Designing a nanobody against a DUF5130 domain-containing protein from Actinoplanes

The target sequence: MTVGEVTPLEQPAEGPFSTRQLLRLDEALRIADQVTGLNFSIYLGELGEPLRAAAEELHHQTRDPQHAVLIAVSPNQRKLEIITGAEARKRISDRDAKLAGMSMAASFAGGDLAGGLLIGIDQLATHAGAA

The starting nanobody, numbered sequentially along its chain: QVQLQESGGGLVQAGGSLRLSCKASGISVSNSKTTWYRQAPGKERELVALIKSDGSTYTVDSVKGRFTISRDNVQNTVYLEMNNLKPEDTAVYYCNAMRVKIMIDYWGQGTQVTVSS

In silico complex, binder last:
């Protein structure tokens, strides 16, 4: 019997986004903030357990958490969490967040992490509407 | 591509000083939170000091008054100035950066600091 070593599923030597992708994401977040008056952020990395609680802690660390929308993605753990502050939740329903999450997950499954995030930011900002 | 390169570690006598550097490329230190961590053998990694994008800083009590974190936006580098070093400061020191809005943790490879009696 051969006992194999367990290796990490991904060992990226570099970050997950090219410079151009980071510029596009930064622009999308800036526009979403300006249009909605909310604070949009994304997190990409590992989440502690429990995953929802870890995402909520990250959300609390953002500027103005009551109006903050966090898209937290952990590709290695295959998890996506969308956390909305109490004021943001009045404008983006749980159903809206779920639909945006499903759209992002479809793109992530296709290997398009940045594209999925761009779609998600746009869909969430559209549901929130103008400030 | 984002890279963080630590430098400035080494062997120093107790009471001495070292200045660690974390040079960033592909990420702006002025638009990030940069944190120095350290890990001694057999111990868990611990936060030492951080500097936020707005320039505000935090330093843990155990090194407060001895360690100072600072930033040079032109050189895109964050420093940890360590004075009055003690043997218990011996550790591998790691630079971590997290971009504002696009929150991704980036880590350097670490630099060894050894403080002899």
């Amino acid at each position: 019997m051969t006992v194999g070593e367990v290796t990490p599923l991904e060992q990226p030597a570099e970050g997950p986004f090219s410079t151009r992708q980071l510029l596009r994401l930064d622009e999308a977040l800036r526009i979403a903030d300006q249009v909605t008056g909310l604070n949009f952020s994304i997190y990409l990395g590992e989440l502690g357990e429990p995953l929802r609680a870890a995402a909520e802690e990250l959300h609390h660390q953002t500027r103005d958490p009551q109006h903050a929308v966090l898209i937290a993605v952990s590709p290695n753990q295959r998890k996506l969490e969308i956390i909305t502050g109490a004021e943001a939740r009045k404008r983006i329903s749980d159903r809206d967040a779920k639909l945006a999450g499903m759209s992002m997950a479809a793109s992530f499954a296709g290997g398009d992490l940045a594209g999925g995030l761009l779609i998600g930011i746009d869909q969430l900002a559209t549901h929130a509407g103008a400030a | 591509q984002v890279q963080l390169q630590e430098s400035g570690g080494g062997l120093v006598q107790a009471g001495g000083s070292l200045r660690l550097s974390c040079k960033a490329s592909g990420i702006s230190v002025s638009n990030s939170k940069t944190t120095w961590y350290r890990q001694a053998p057999g111990k868990e990694r611990e936060l030492v000091a951080l500097i936020k994008s707005d320039g505000s800083t935090y330093t843990v009590d155990s090194v407060k008054g001895r360690f100072t974190i600072s930033r040079d936006n032109v050189q895109n580098t964050v420093y940890l100035e360590m004075n009055n070093l003690k043997p218990e400061d011996t550790a591998v020191y790691y630079c971590n950066a997290m971009r504002v809005k696009i929150m991704i943790d980036y880590w350097g490879q670490g630099t060894q600091v050894t403080v002899s009696s």

All structures and binding effects here are model predictions, not experimental findings.

1. The first mutant is K101R/I102F/Y106F, in the binder's CDR3 loop. Lys101 forms a salt bridge with the target's Asp33, touches Leu29 and hydrogen-bonds to Asn39, Phe40 and Ile42. Ile102 nestles among target Leu22, Leu25, Asp26, Leu29 and Ile42, while Tyr106 has no steady contact. Carrying these changes, the binder is predicted to bind far worse than its parent sequence, the starting design. No reliable pose emerges. Arginine keeps the charge and phenylalanine stays hydrophobic, so shape may be the problem.

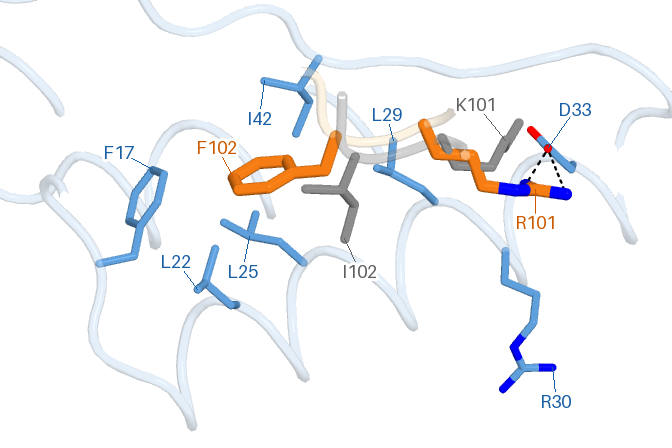
K101R and I102F near target Leu29, Asp33 and Ile42, with old side chains gray, new ones orange and target residues blue. Throughout, dashed lines are the polar contacts of just the one model drawn; the description keeps to bonds found in a majority of the models.

2. Two changes are made to the binder: M103V/D105G. Met103 lies against the target's Ile42 and Tyr43 and pairs backbone to backbone with strand residues Ile42 and Leu44. Asp105 only grazes Tyr43 and Leu44. The predicted outcome is a steep decline, with no dependable pose. Valine may lack methionine's reach, or glycine may loosen the loop.

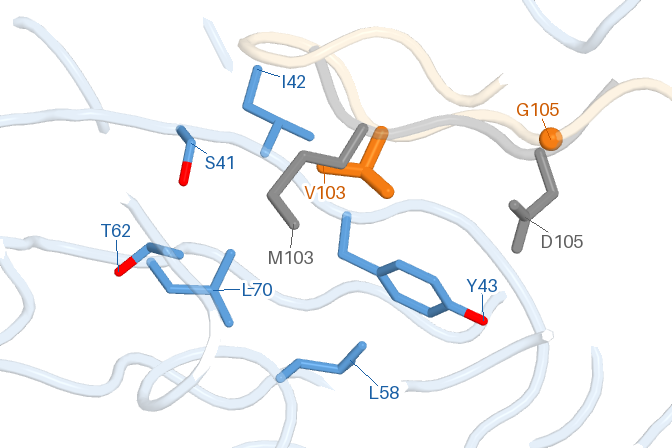
M103V and D105G beside target Ile42, Tyr43 and Leu58.

3. Next is M98V/R99I/M103E. Both methionines rest on the target's Tyr43, Met103 also pairs with the strand, and Arg99 brushes Leu22. Relative to the parent sequence, predicted binding deteriorates sharply. The model cannot place the binder with confidence, perhaps because glutamate brings charge to a hydrophobic contact.

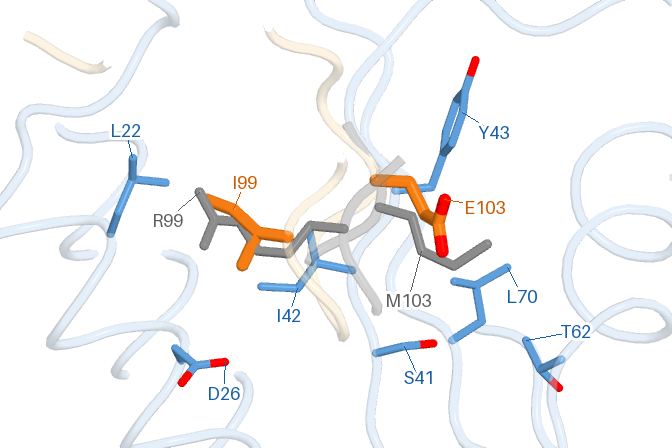
M103E and R99I with target Leu22, Ile42 and Tyr43.

4. In I104V/D105N, the outgoing isoleucine covers the target's Pro16 and Phe17, and the aspartate skims Tyr43 and Leu44. With this pair, the binder is predicted to bind better, and the mutant becomes the parent sequence. Val104 keeps only Pro16, and Asn105 just reaches Tyr43. These contacts do not explain the gain, though removing the charge at 105 might help.

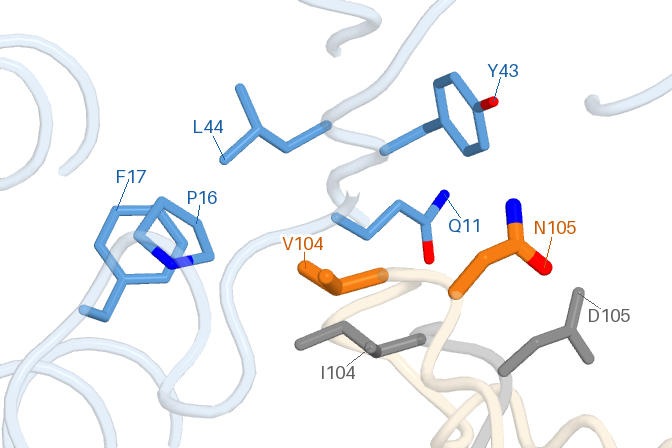
I104V and D105N near target Pro16, Phe17 and Tyr43.

5. The binder now receives I102F/Y106W. Ile102 sits in its hydrophobic pocket on the target, here including Phe17, and Tyr106 grazes Gly15. The outcome for computed binding is a large decline. The pose shifts, Phe102 loses target Asp26 and Leu29, and Val104 leaves Pro16, while Trp106 only skims Pro12, Ala13 and Gly15. A ring probably fits the pocket less well than isoleucine.

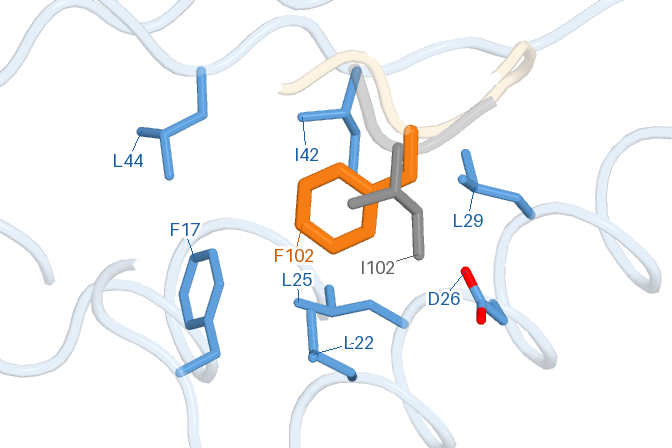
I102F among target Phe17, Leu22, Leu25, Leu29 and Ile42.

6. N31T/V100D/V104I spans CDR1 and CDR3. Asn31 and Val100 have no steady partners, and Val104 touches the target's Pro16. Against the parent sequence, predicted binding improves, and all three changes carry forward. In a shifted pose, the restored Ile104 covers target Pro16, Phe17 and Leu44, Asp100 brushes Ser41, and Thr31 stays free. Fuller hydrophobic packing is a plausible reason, although no change is tested alone.

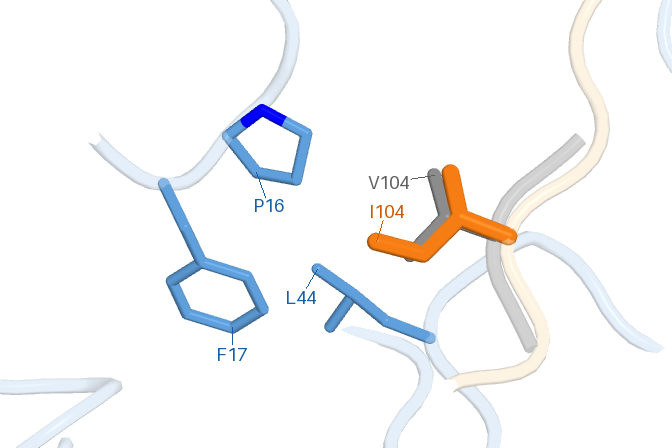
V104I against target Pro16, Phe17 and Leu44.

7. K33F/I102L replaces the binder's Lys33, a CDR1 residue hydrogen-bonded to target Gln61, and Ile102, which contacts Leu22, Leu25, Asp26 and Ile42. Carrying both, the binder is expected to bind worse than the parent sequence. Phe33 leans on Gln61 without the hydrogen bond, Leu102 keeps only Leu22 and Ile42, and Met103 loses target Leu58 as the pose moves. Leucine matches isoleucine in size but branches farther from the backbone, which may suit the pocket less well.

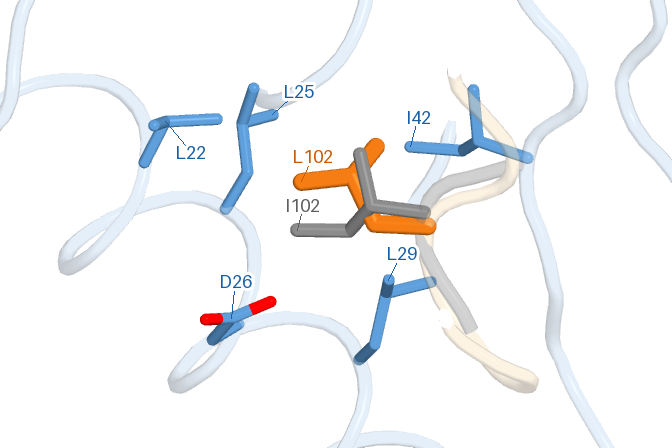
I102L with target Leu22, Leu25, Asp26 and Ile42.

8. Two larger side chains enter the binder with I102W/N105Y. Ile102 occupies the pocket between the target's helix and strand, and Asn105 lightly touches Tyr43. The modelled outcome is a severe decline, without a trustworthy pose. Tryptophan is probably too bulky for the pocket, though the tyrosine may contribute.

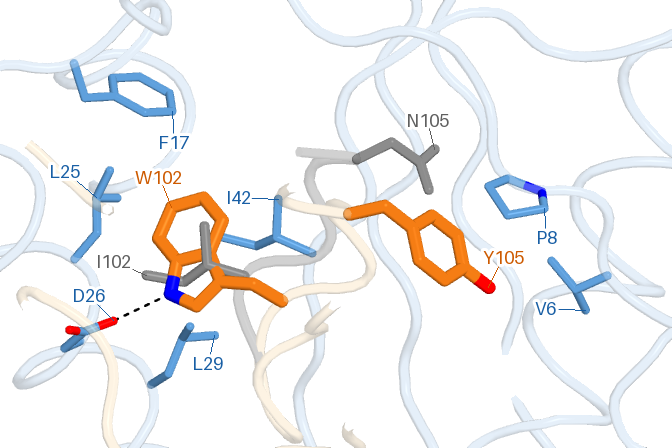
I102W and N105Y with target Pro8, Leu25, Leu29 and Ile42.

9. Then comes M98I/I102V/M103P. Met98 has no steady contact in this parent sequence, Ile102 fills the pocket, and Met103 pairs with the target strand while touching Ile42, Tyr43 and Leu58. By comparison, predicted binding deteriorates greatly, and no convincing pose is found. Proline has no backbone NH to donate, so it likely breaks the strand pairing, and valine may underfill the pocket.

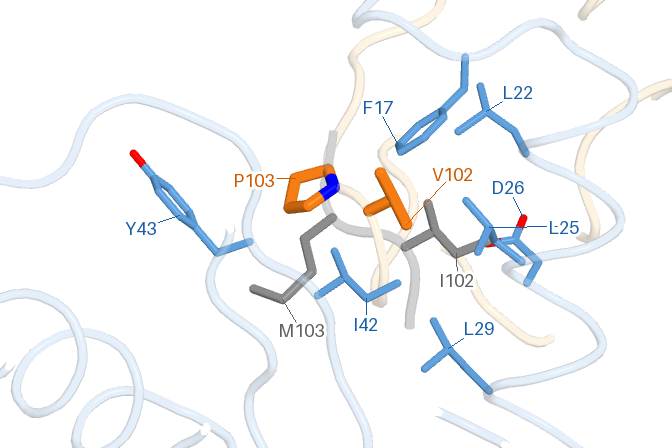
I102V and M103P near target Leu25, Ile42 and Tyr43.

10. I102L/N105Y/Y106S alters the pocket residue and two that merely brush the target, Asn105 at Tyr43 and Tyr106 at Gln11. This binder is predicted to bind far worse than the parent sequence. Tyr105 packs against target Pro8 and Tyr43, but Leu102 holds only Leu25 and Ile42, and Ser106 has no steady partner. The shifted binder also lets go of target Gln61 and Leu58. New peripheral packing apparently cannot offset these losses.

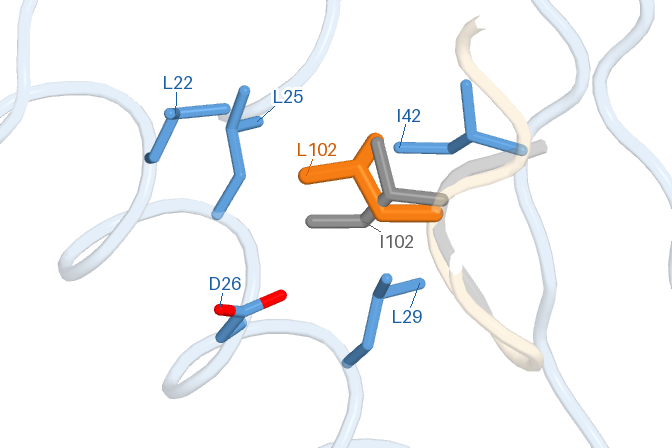
I102L among target Leu22, Leu25, Leu29 and Ile42.

11. The next changes are T34V/R99G. Thr34, in CDR1, makes no steady target contact, and Arg99 only grazes the target's Leu22. The predicted outcome is an improvement, giving a new parent sequence. Neither new residue has a steady contact, and the pose shifts, costing binder Lys33 its bond to target Gln61. The contacts offer no explanation, but glycine may let CDR3 settle more comfortably.

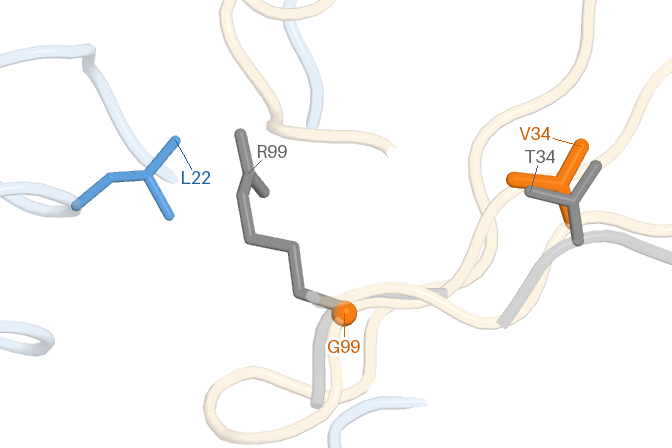
R99G and T34V, shown with target Leu22.

12. K101L/I102L/I104S replaces Lys101, with its salt bridge and hydrogen bonds, Ile102 in the pocket, and Ile104 on the target's Pro16, Phe17 and Leu44. Relative to the parent sequence, computed binding falls steeply. In a different pose, both leucines lie on target Tyr43, Leu101 bonds to the Leu44 backbone, and Ser104 hydrogen-bonds to Ser41. The loop seems to slip along the strand once the side chains that locate it are gone.

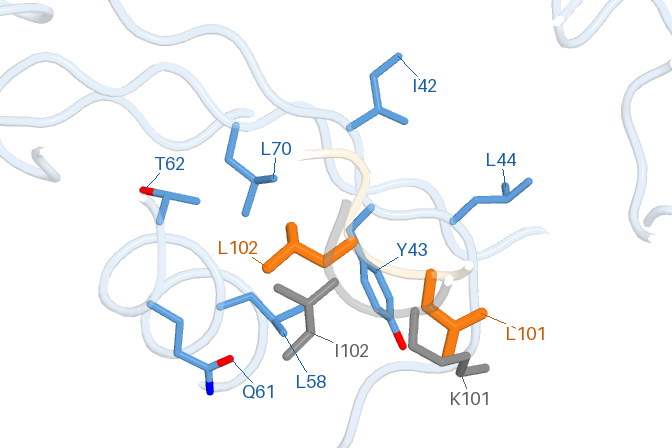
K101L and I102L near target Ile42, Tyr43 and Leu44, with the parent laid onto the mutant's pose.

13. In I104L/Y106R, the outgoing Ile104 covers the target's Pro16, Phe17 and Leu44, and Tyr106 skims Gly15 and Leu22. So changed, the binder is predicted to bind worse. Arg106 gains a hydrogen bond to the target's Ala13 backbone, but Leu104 misses Phe17. As the pose shifts, binder Gln1 leaves Glu14 and Ile102 leaves Leu29. The lost packing may outweigh the new bond.

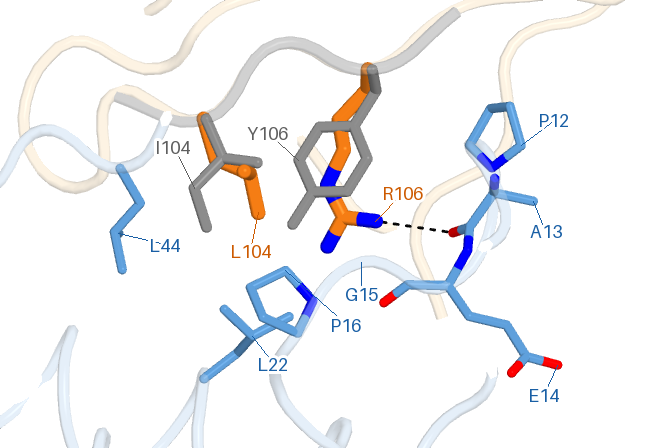
I104L and Y106R near target Ala13, Pro16 and Leu44.

14. Another pair is tried: K101W/I102L. Lys101 ties the binder to the target's Asp33, Asn39 and Phe40, and Ile102 fills the adjacent pocket. The expected outcome is a sharp decline, with no reliable pose. Tryptophan cannot form the salt bridge, which probably compounds leucine's poorer fit.

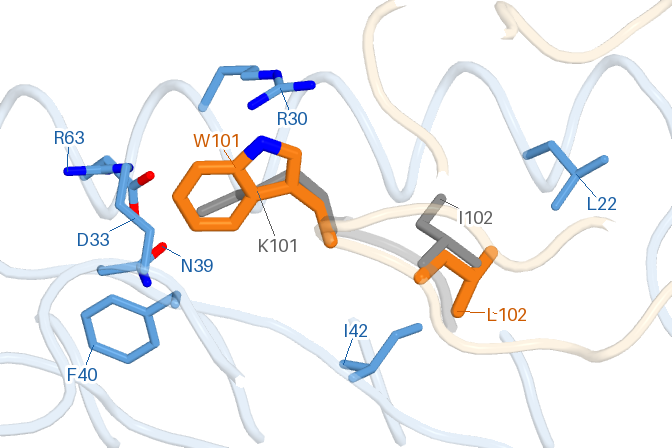
K101W and I102L near target Asp33, Asn39 and Ile42, with the mutant laid onto the parent's pose.

15. D100A/Y106F trims two lightly engaged binder residues, Asp100 by the target's Ser41 and Tyr106 by Gly15 and Leu22. Relative to the parent sequence, predicted binding deteriorates. Ala100 still brushes Ser41, Phe106 grazes only Gly15, and a shift restores the bond from binder Lys33 to target Gln61. These small differences do not account for the decline.

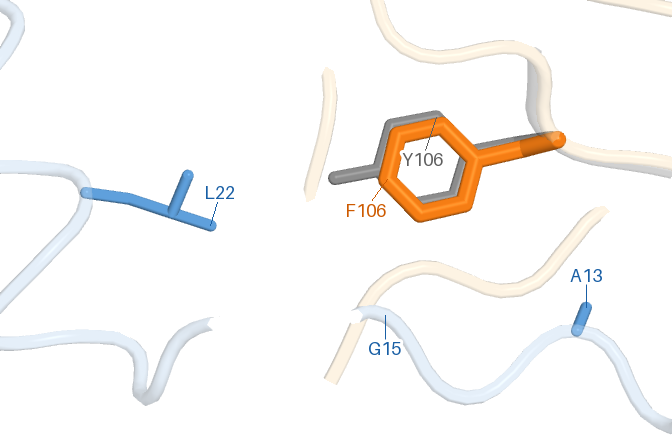
Y106F near target Ala13, Gly15 and Leu22.

The best design is mutant 11, which carries N31T/T34V/R99G/V100D/D105N relative to the start. It is predicted to bind far better than the starting nanobody, with a confidently modelled interface.

Its sequence: QVQLQESGGGLVQAGGSLRLSCKASGISVSTSKVTWYRQAPGKERELVALIKSDGSTYTVDSVKGRFTISRDNVQNTVYLEMNNLKPEDTAVYYCNAMGDKIMINYWGQGTQVTVSS

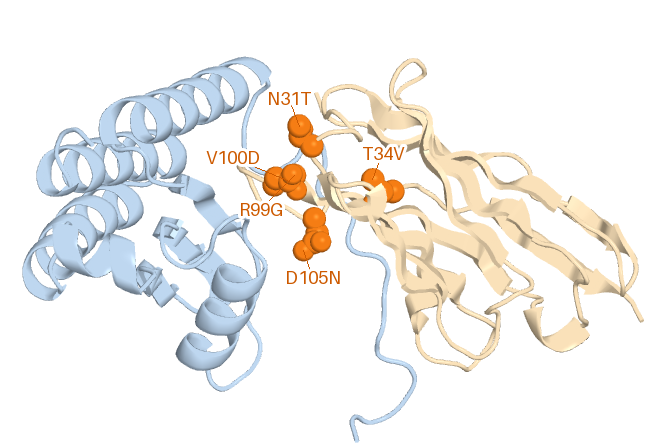
The final complex, with the target pale blue, the binder pale orange and side chains that differ from the start as orange spheres.

For this target, the predictions favor a CDR3 that pairs with the strand at Ile42 and Leu44, with binder positions 101 to 104 carrying the interface. Position 101 suits lysine, which reaches target Asp33, Asn39 and Phe40. Position 102 suits isoleucine, fitted among Leu22, Leu25, Leu29 and Ile42. Position 103 calls for a backbone NH and a long, flexible hydrophobic side chain, methionine, lying over Tyr43 toward Leu58. At 104, isoleucine covers Pro16, Phe17 and Leu44 most fully, although valine is tolerated. Around this core, binder Met98 rests on target Tyr43, and framework residues add support, with Tyr94 and Trp107 on target Leu9.

The predictions argue against rings or even leucine at 102, replacing the lysine at 101, and proline, charge or a short side chain at 103. Every mutant altering those positions fares worse, as does every one replacing Tyr106, though each carries other changes too. The retained changes all lie where contact is light or absent, so the predictions favor preserving the core and tuning the residues around it.